The site on EthD, an ethyl tert-butyl ether degradation protein from Gammaproteobacteria, posed a problem of mixed chemistry. Its largely helical surface set acidic and basic side chains among small hydrophobic patches, so an antibody Fv had to accommodate both kinds of charge while covering the nonpolar atoms between them. All structures and binding effects described here were predicted by a model, and none was measured in an experiment.

The target sequence was: MVYARTAFFQGTLTAPERQEFQDYMRAEVVPILQTFPGMQTLQLNFPEVIDPAGPQDLLLMMQHTYADQAAMDAALASERRTLSMHATNKILDKLAILVYHVNFQREALEPSLAK

The starting Fv was: VH: DVQLQESGPSLVKPSQTLSLTCSVTGDSVTRLQWSWIRKFPGNRLEYMGFVSEEGIKNYNPSLKSRISITRDTSKNQYYLDLNSVTTEDTATYYCANLRNGYWGQGTLVTVSA VL: DIVLTQSPATLSVTPGNSVSLSCRASQSYIDPVHWYQQKSHESPRLLIKYDDMRLSGIPSRFSGSGSGTDFTLSINSVETEDFGMYFCQQSLSHFVTFGGGTKLEIK

This is the structural model for those sequences.
């Protein structure tokens, strides 16, 4: 069962601050994340439109996947995870951004084209 | 407001296990990372280790064979166990969240016969 | 392992004068350095995060600077309440480490 660790970043930023956040994440954090042991995929999802009932302060949903829970736990215990956490916390502290995580069990299902 | 409070014995005999409790109020012990730091006579600070939001532990290698950091989410507490203490473990022990600068008041633990 | 060397070990100053406290890292790495004040019988108080980010409620006479291996905490016009120990902390690449401290005392 593929496991996905997902980070939701939330905050109220000005346009220059949003650009600063995105640039920092791409330049300083993603390269570290790409070195996590056992990681299968890494995705950054920047909100375009949030339905009125959704969290209007969502800045980024970032997800990385692993073959199973043991692989995910090993990545989270690694020195690479510690390094990425410290690098991320710098921009979060500077811009007052909150983050929370949800770990998902992922089911990948095929679409039905004949129906 | 987040507040931290250490509790435990102030005197421990050599070869015993030093056990301390940190009580956290104002936030959940599962939301942040929680560390133990100690200050020796002479004002030297030593990071001992932490427990992550996910419950993953990270220990100072100099203590790795003797240290255990655990937590109890139902009591909103986390703990330090330091095995096989000697007089060199005499120090003031702090629980802390280093990222936000939250520190307990500190508790002096003396190791002596 | 990153060793943080603070100097001087003791700094005597007359209130009203300005001082600089040095913290040197044994390796250049992705900094940052954090600065703490600890007065007698108190817990450490975080002053500066990430080299130069002063926390809310910290007086503006405190400032941090530096890069690479050399970091400085500056106190402009020292006040009597500022006397005590100052520690730097490296937060990143290996283990959390603290400098040996600088004692700021009245001249």
């Amino acid at each position: 069962m593929v496991y996905a660790r997902t980070a939701f970043f939330q905050g109220t930023l000005t346009a220059p601050e949003r650009q600063e956040f995105q640039d920092y994440m791409r330049a300083e954090v993603v390269p570290i994340l790409q070195t996590f042991p056992g990681m299968q995929t890494l995705q950054l999802n920047f909100p375009e439109v949030i339905d009125p009932a959704g969290p209007q302060d969502l800045l980024l949903m970032m997800q990385h996947t692993y073959a199973d829970q043991a692989a995910m736990d090993a990545a989270l215990a690694s020195e690479r995870r510690t390094l990425s956490m410290h690098a991320t916390n710098k921009i979060l502290d500077k811009l007052a951004i909150l983050v929370y995580h949800v770990n998902f069990q992922r089911e990948a299902l095929e679409p039905s084209l004949a129906k | 407001d987040v507040q931290l409070q250490e509790s435990g014995p102030s005197l421990v005999k050599p070869s015993q296990t030093l056990s301390l409790t940190c009580s956290v109020t104002g936030d959940s012990v599962t939301r942040l990372q929680w560390s133990w730091i100690r200050k020796f006579p002479g004002n030297r600070l030593e990071y001992m280790g932490f427990v992550s939001e996910e419950g993953i532990k990270n220990y100072n290698p100099s203590l790795k064979s003797r240290i255990s950091i655990t937590r109890d989410t139902s009591k909103n507490q986390y703990y330090l166990d330091l095995n096989s203490v000697t007089t060199e473990d005499t120090a003031t022990y702090y629980c802390a969240n280093l990222r936000n600068g939250y520190w307990g008041q500190g508790t002096l633990v003396t190791v002596s016969a | 392992d990153i060793v943080l060397t603070q100097s001087p070990a003791t700094l005597s100053v007359t209130p009203g004068n300005s001082v600089s406290l040095s913290c040197r890292a044994s390796q250049s790495y992705i900094d940052p350095v954090h600065w703490y004040q600890q007065k007698s019988h108190e817990s450490p108080r975080l002053l500066i995060k990430y080299d130069d980010m002063r926390l809310s409620g910290i007086p503006s006479r405190f400032s941090g600077s530096g890069s690479g291996t050399d970091f400085t905490l500056s106190i402009n016009s020292v006040e009597t309440e500022d006397f005590g120990m100052y520690f730097c902390q490296q937060s990143l690449s290996h283990f959390v480490t603290f400098g040996g401290g600088t004692k700021l005392e009245i001249k």

Numbering runs sequentially along each chain. Binder residues are marked heavy or light, and unmarked residues belong to the target.

At the start, heavy E54 formed salt bridges with target R5 and R81, while heavy R99 and light K49 paired with D93. Heavy I56 rested against L76 and A77, light Y50 and light M53 lay along the stretch from N89 to K94, and the backbone of light S91 hydrogen-bonded to H86. Each mutant was made from, and compared with, the best design so far, called the working design.

## Mutant 1

Heavy R99N/light K49Y replaced both salt-bridge partners of D93, one in CDR-H3 and one in the framework. The arginine had also hydrogen-bonded to N89. The predicted effect was strongly negative, and the mutant could not be placed reliably on the target. Two neutral side chains probably compensated poorly for the charge of D93.

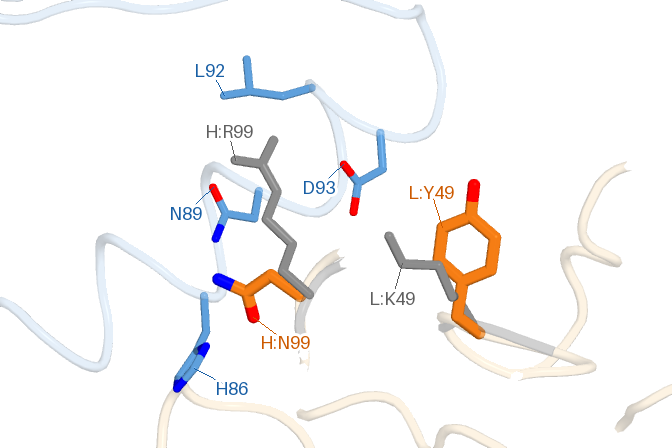
Heavy R99N/light K49Y is overlaid on the earlier pose near N89 and D93, with old side chains gray, new ones orange and target residues blue. Here and below, any dashes link polar atoms that lie close in one sampled model; only those that persist from model to model count as bonds in the text.

## Mutant 2

In light Y50M/M53G/L92K, the CDR-L2 tyrosine had hydrogen-bonded to D93 and the N89 backbone, the nearby methionine had touched D93 and K94, and the CDR-L3 leucine had grazed H86. The set was predicted to impair binding severely. No dependable binding mode emerged. Losing an aromatic ring and a whole side chain may have stripped too much surface from CDR-L2.

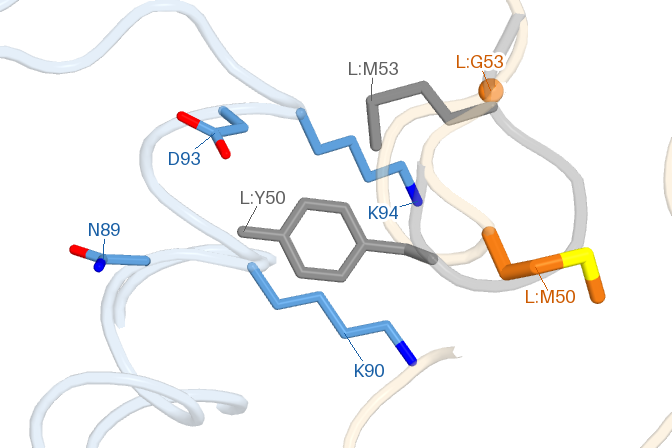
Light Y50M/M53G is superimposed on the earlier pose beside N89, K90, D93 and K94.

## Mutant 3

Heavy R99Y/light Y50V changed two residues that each engaged both N89 and D93. Predicted binding fell sharply, leaving the new contacts uncertain. Tyrosine lacks arginine's charge and valine lacks tyrosine's reach, so either substitution could have been responsible.

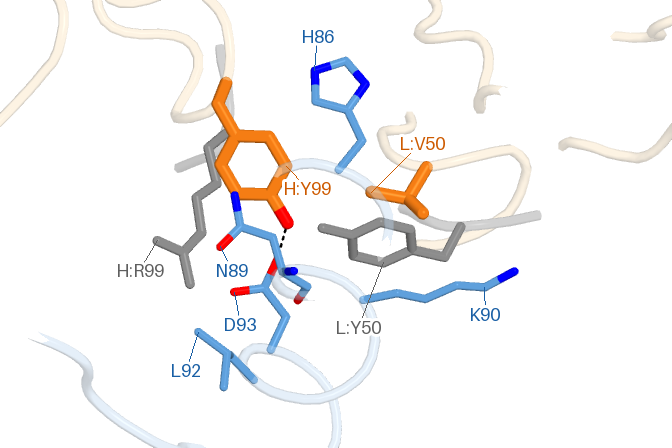
Heavy R99Y/light Y50V is shown with H86, N89, K90 and D93.

## Mutant 4

Light L55V/V96Y altered positions in CDR-L2 and CDR-L3, neither of which had a consistent target contact. The predicted effect was positive, and both substitutions entered the working design. Light Y96 now lay against H86, while light V55 still had no regular partner. The larger ring plausibly bridged a gap that valine could not, although the two changes were not tested separately.

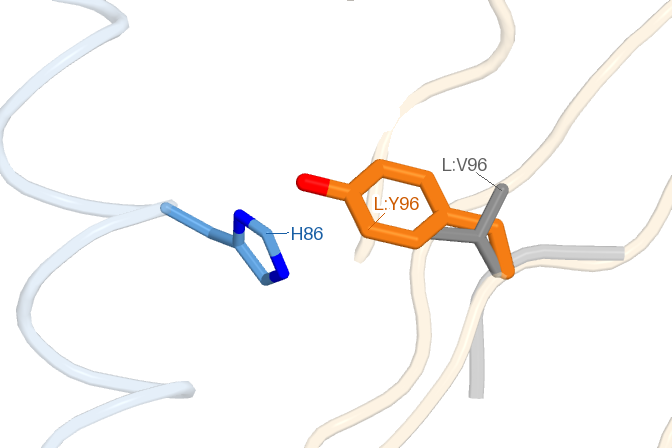
Light V96Y is shown beside H86.

## Mutant 5

Heavy Q33D/light L92I/light H94L replaced a CDR-H1 glutamine that touched M85 and two CDR-L3 residues. Of these, the leucine now hydrogen-bonded through its backbone to H86, and the histidine hydrogen-bonded to E79. Predicted binding was essentially unchanged, so the working design stood. Heavy D33 gained a salt bridge to R81, but light I92 lost steady contact and light L94 met E79 without a hydrogen bond. Gains and losses may have cancelled.

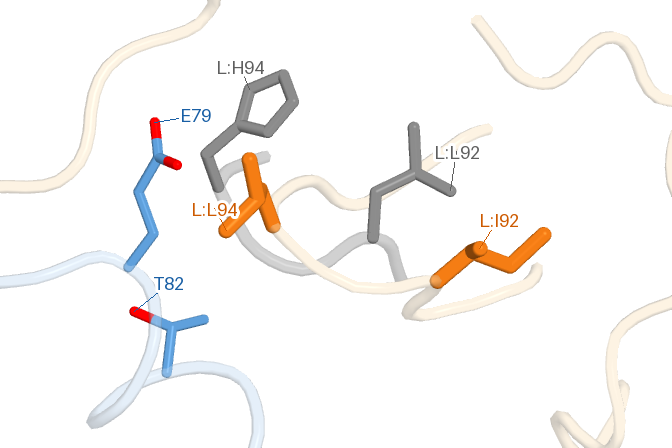
Light H94L/L92I is shown with E79 and T82.

## Mutant 6

Heavy R99L/light S93Q exchanged the arginine that held N89 and D93, along with a CDR-L3 serine that touched L83 and made a backbone hydrogen bond to T82. The pair was predicted to impair binding greatly. Its placement was unreliable, but leucine's side chain can supply neither a salt bridge nor a hydrogen bond, which offered a likely explanation.

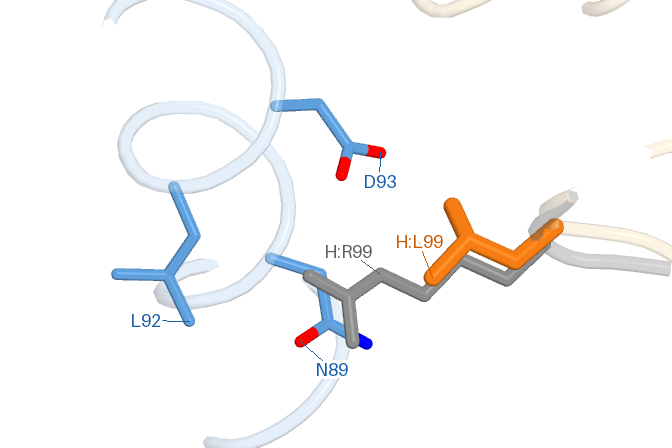
Heavy R99L is overlaid on the earlier pose near N89, L92 and D93.

## Mutant 7

Heavy R99K/light Y50A/light S91G kept a positive charge opposite D93 while trimming the tyrosine that covered N89, K90 and D93 and a CDR-L3 serine against H86. A large negative effect was predicted, with no well-defined complex. Retaining the charge was evidently insufficient here, though the two accompanying truncations prevented a fair judgment of lysine.

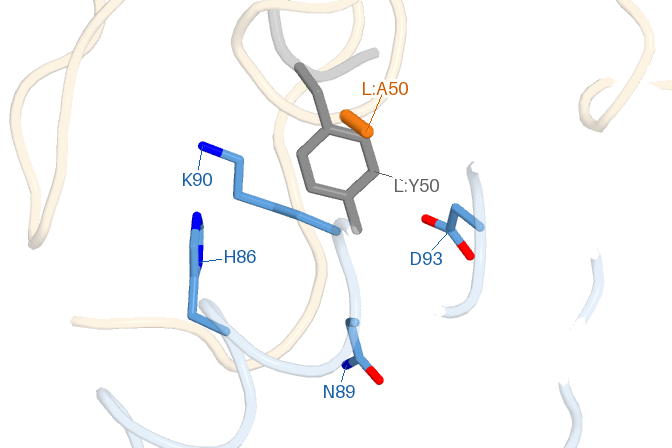
Light Y50A is shown with H86, N89, K90 and D93.

## Mutant 8

Heavy N58S/light Y50M combined a change at a CDR-H2 position lacking steady contact with replacement of the tyrosine on N89, K90 and D93. The predicted effect was again strongly negative. New contacts could not be assigned, but the tyrosine was the likelier loss, since flexible methionine does not reproduce a broad, rigid ring.

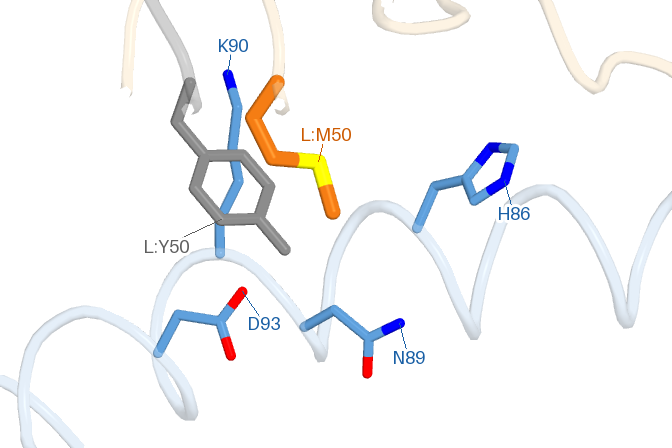
Light Y50M appears beside H86, N89, K90 and D93.

## Mutant 9

Light Y50I/S91G/S93N changed the same tyrosine and two CDR-L3 serines, the first touching H86 and the second T82 and L83. Together they were predicted to impair binding heavily, and the Fv found no convincing orientation. Branched isoleucine may have fitted poorly where a flat ring had lain, and glycine may have loosened CDR-L3.

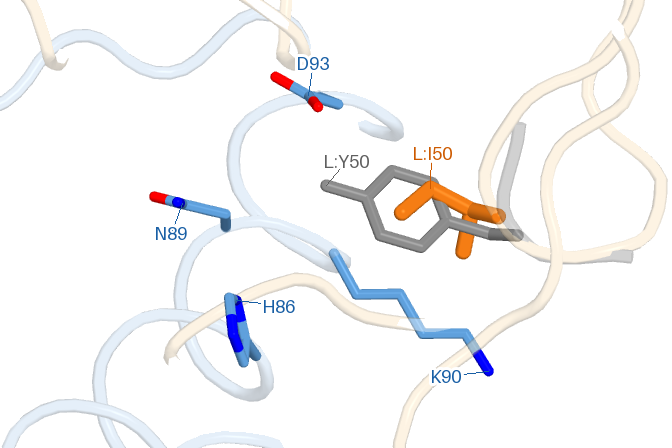
Light Y50I is superimposed on the earlier pose near H86, N89, K90 and D93.

## Mutant 10

Heavy S52A/light Y96K replaced a CDR-H2 serine that only brushed R81 and the recently acquired tyrosine against H86. Modelled binding became far weaker, with no trustworthy geometry. Lysine perhaps placed an unpaired charge where a ring had covered the histidine, although a structural role for the serine could not be excluded.

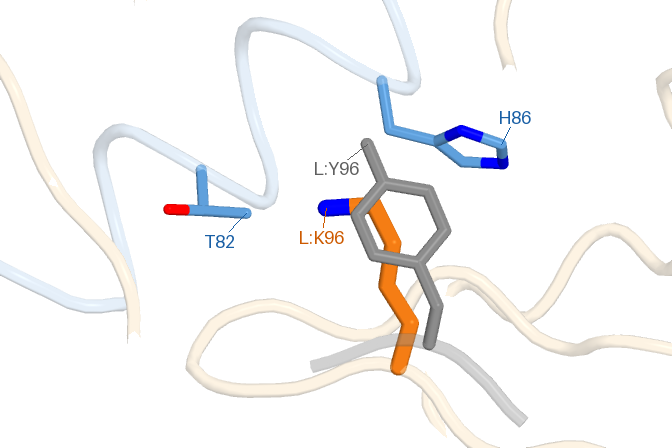
Light Y96K is shown with T82 and H86.

## Mutant 11

Heavy N58Y/light Y50R introduced a ring at a position with no regular target partner and put arginine in place of the ring on N89, K90 and D93. The predicted effect was large and negative, and the interface remained unresolved. Arginine might in principle have paired with D93, but target K90 and K94 nearby could have repelled it.

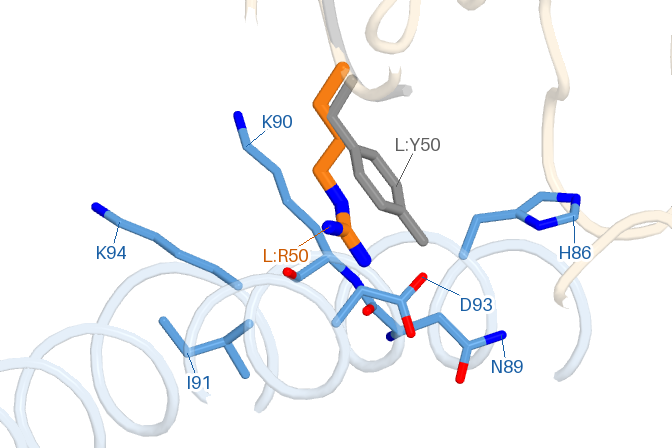
Light Y50R is overlaid on the earlier pose among N89, K90, D93 and K94.

## Mutant 12

Heavy I56W/light Y50W enlarged both the CDR-H2 isoleucine on L76 and A77 and the tyrosine on N89, K90 and D93. This was predicted to impair binding, though less drastically than the preceding mutants. Contacts were again uncertain. Keeping an aromatic ring at light 50 may have limited the damage, while tryptophan at heavy 56 may have crowded a small hydrophobic patch.

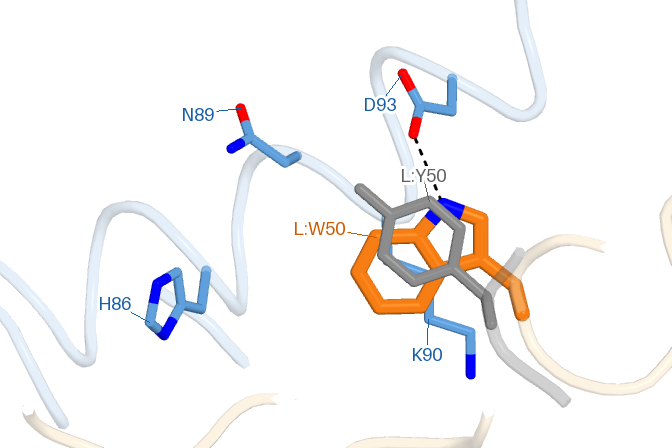
Light Y50W is shown with H86, N89, K90 and D93.

## Mutant 13

Heavy S52R/light Y50R put arginines in place of the serine at the edge of R81 and the tyrosine spanning N89, K90 and D93. A severe loss of binding was predicted. No reliable structure was available to explain it, but each new positive charge would probably have approached a basic target residue, R81 or K90.

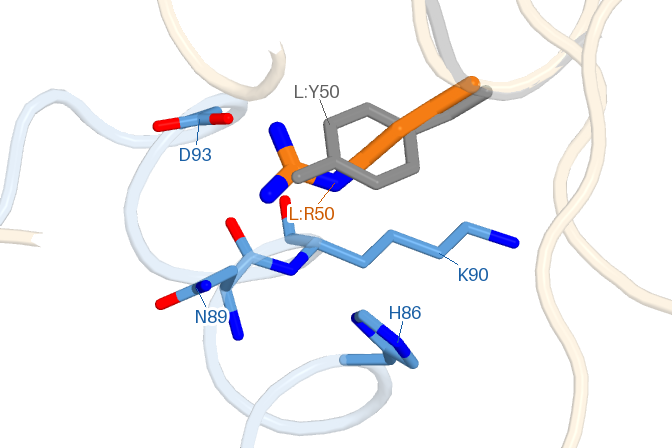
Light Y50R is laid over the earlier pose beside H86, N89, K90 and D93.

## Mutant 14

Light P32G/H94L removed a CDR-L1 proline without steady contact and the histidine that hydrogen-bonded to E79. The pair was predicted to improve binding and was carried forward.

Light L94 lay against E79, T82 and L83, where leucine could cover the nonpolar parts of their side chains. Light G32 made no consistent contact, but its neighbour light D31 gained a salt bridge to K90. Light Y50 exchanged its hydrogen bonds to N89 and D93 for one to the K90 backbone. Because light H94L had also appeared in the neutral mutant 5, added freedom in CDR-L1 may have contributed, but neither substitution was isolated.

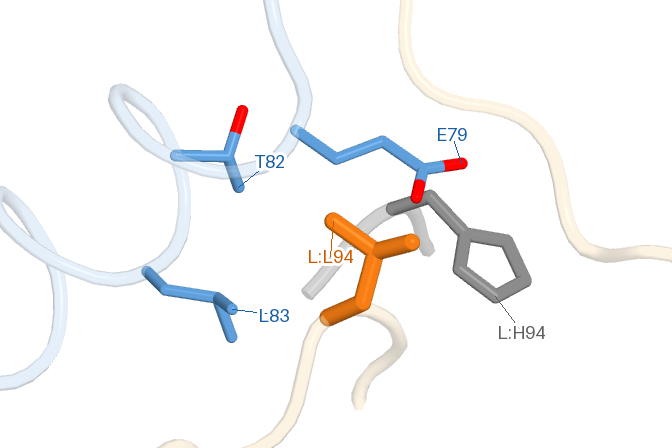
Light H94L is shown with E79, T82 and L83.

## Mutant 15

Heavy Q33D/heavy K57P/light F95P revisited the glutamine, by now only skimming M85, and placed prolines at CDR-H2 and CDR-L3 positions with no stable contacts. The predicted effect was positive, and all three joined the working design.

Heavy D33 formed a salt bridge with R81, and heavy E53 gained a salt bridge to R5 and a hydrogen bond to H101. Light Y50 added a hydrogen bond to the H86 backbone, although packing around D93 loosened. An acidic cluster facing two target arginines was a plausible source of the gain. Yet the R81 bridge had brought no net benefit in mutant 5, so the prolines, which had no steady contacts themselves, may have helped by shaping their loops.

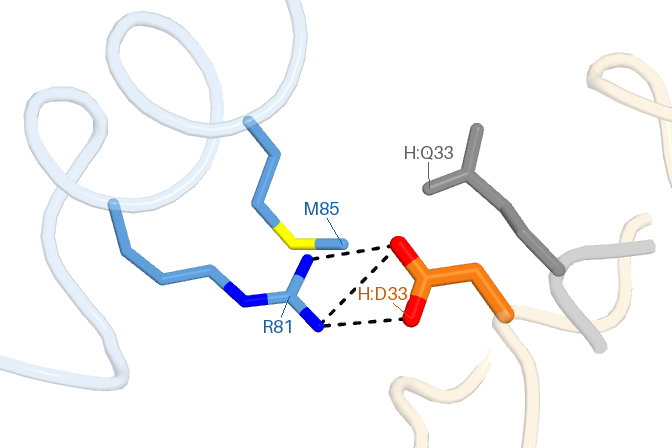
Heavy Q33D is shown with R81 and M85.

## Mutant 16

Light I30T/L92I changed a CDR-L1 residue with no regular contact and the leucine now resting on L83 and H86. The predicted effect was neutral, and neither substitution was kept. Light I92 touched the same two residues, light T30 gained no partner, and heavy E53 lost its hydrogen bond to H101. Either leucine isomer seemed able to cover this patch.

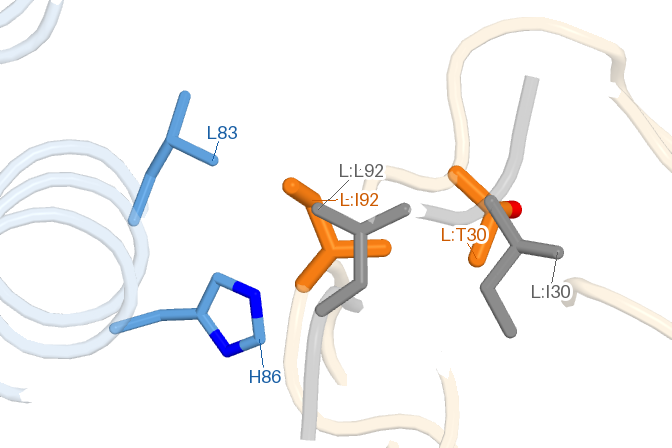
Light L92I/I30T is shown with L83 and H86.

## Mutant 17

Heavy D33Y/light M53K replaced the aspartate paired with R81 and the methionine lying on D93 and K94. The mutant was predicted to impair binding substantially, by a wide margin, and gave no credible arrangement. Tyrosine would have traded a salt bridge for bulk, while lysine would have brought like charge near K94. Either or both could have mattered.

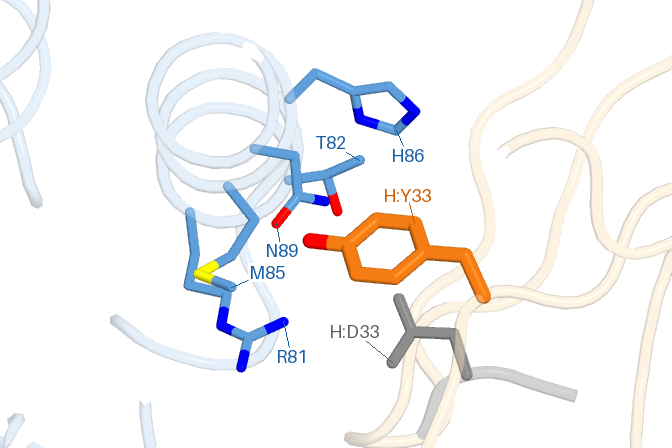
Heavy D33Y is shown among R81, T82, M85 and H86.

## Mutant 18

Heavy E54W/light Y50W/light L94N replaced the CDR-H2 glutamate bridging R5 and R81, the tyrosine on H86, N89 and K90, and the leucine on E79 and T82. Predicted binding stayed about level, and the working design was retained.

Heavy W54 gave up the salt bridges but lay against M72, L76 and N103 and hydrogen-bonded to D73. Light W50 covered the tyrosine's patch and hydrogen-bonded to D93, whereas light N94 scarcely reached T82. New packing apparently offset the lost interactions, and tryptophan was tolerated at light 50 in this setting.

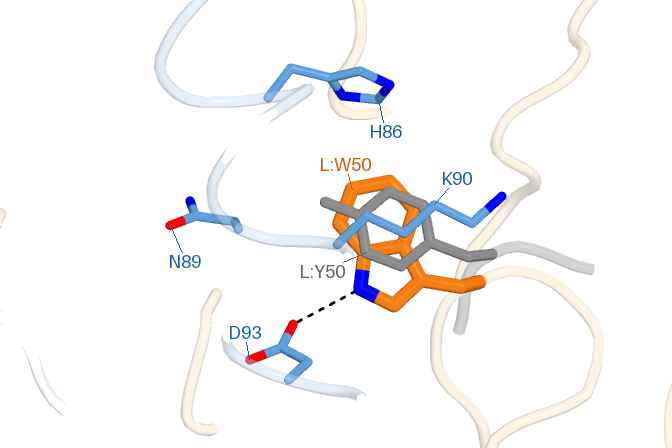
Light Y50W appears with H86, N89, K90 and D93.

## The resulting design

The best design overall was mutant 15, carrying heavy Q33D/K57P and light P32G/L55V/H94L/F95P/V96Y. It was predicted to bind far better than the starting Fv, with moderate confidence in the modelled interface.

Its sequence was: VH: DVQLQESGPSLVKPSQTLSLTCSVTGDSVTRLDWSWIRKFPGNRLEYMGFVSEEGIPNYNPSLKSRISITRDTSKNQYYLDLNSVTTEDTATYYCANLRNGYWGQGTLVTVSA VL: DIVLTQSPATLSVTPGNSVSLSCRASQSYIDGVHWYQQKSHESPRLLIKYDDMRVSGIPSRFSGSGSGTDFTLSINSVETEDFGMYFCQQSLSLPYTFGGGTKLEIK

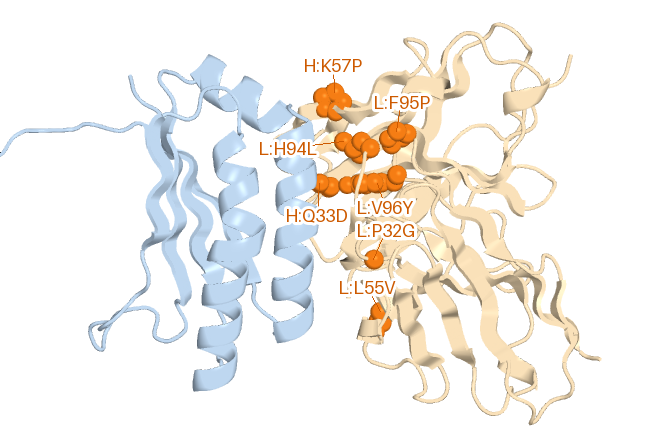
The whole complex is shown with the target pale blue, the binder pale orange and side chains that differ from the start as orange spheres.

The predictions favored a binder that met each charged region with its opposite. Acidic side chains at heavy 33, 53 and 54 faced R5 and R81, while heavy R99 and light K49 paired with D93. They also favored an aromatic ring at light 50, lying across H86, N89 and K90. Nonpolar packing completed the interface: heavy I56 on L76 and A77, light M53 along D93 and K94, leucine or isoleucine at light 92 on L83 and H86, and light L94 and light Y96 around T82.

Because substitutions always came in groups, the lessons for single positions remained inferences. With that limit, the predictions argued most consistently against replacing heavy R99 or putting a nonaromatic residue at light 50. More tentatively, they disfavored bulky rings at heavy 33 and 56, and new positive charges at heavy 52, light 53 or light 96.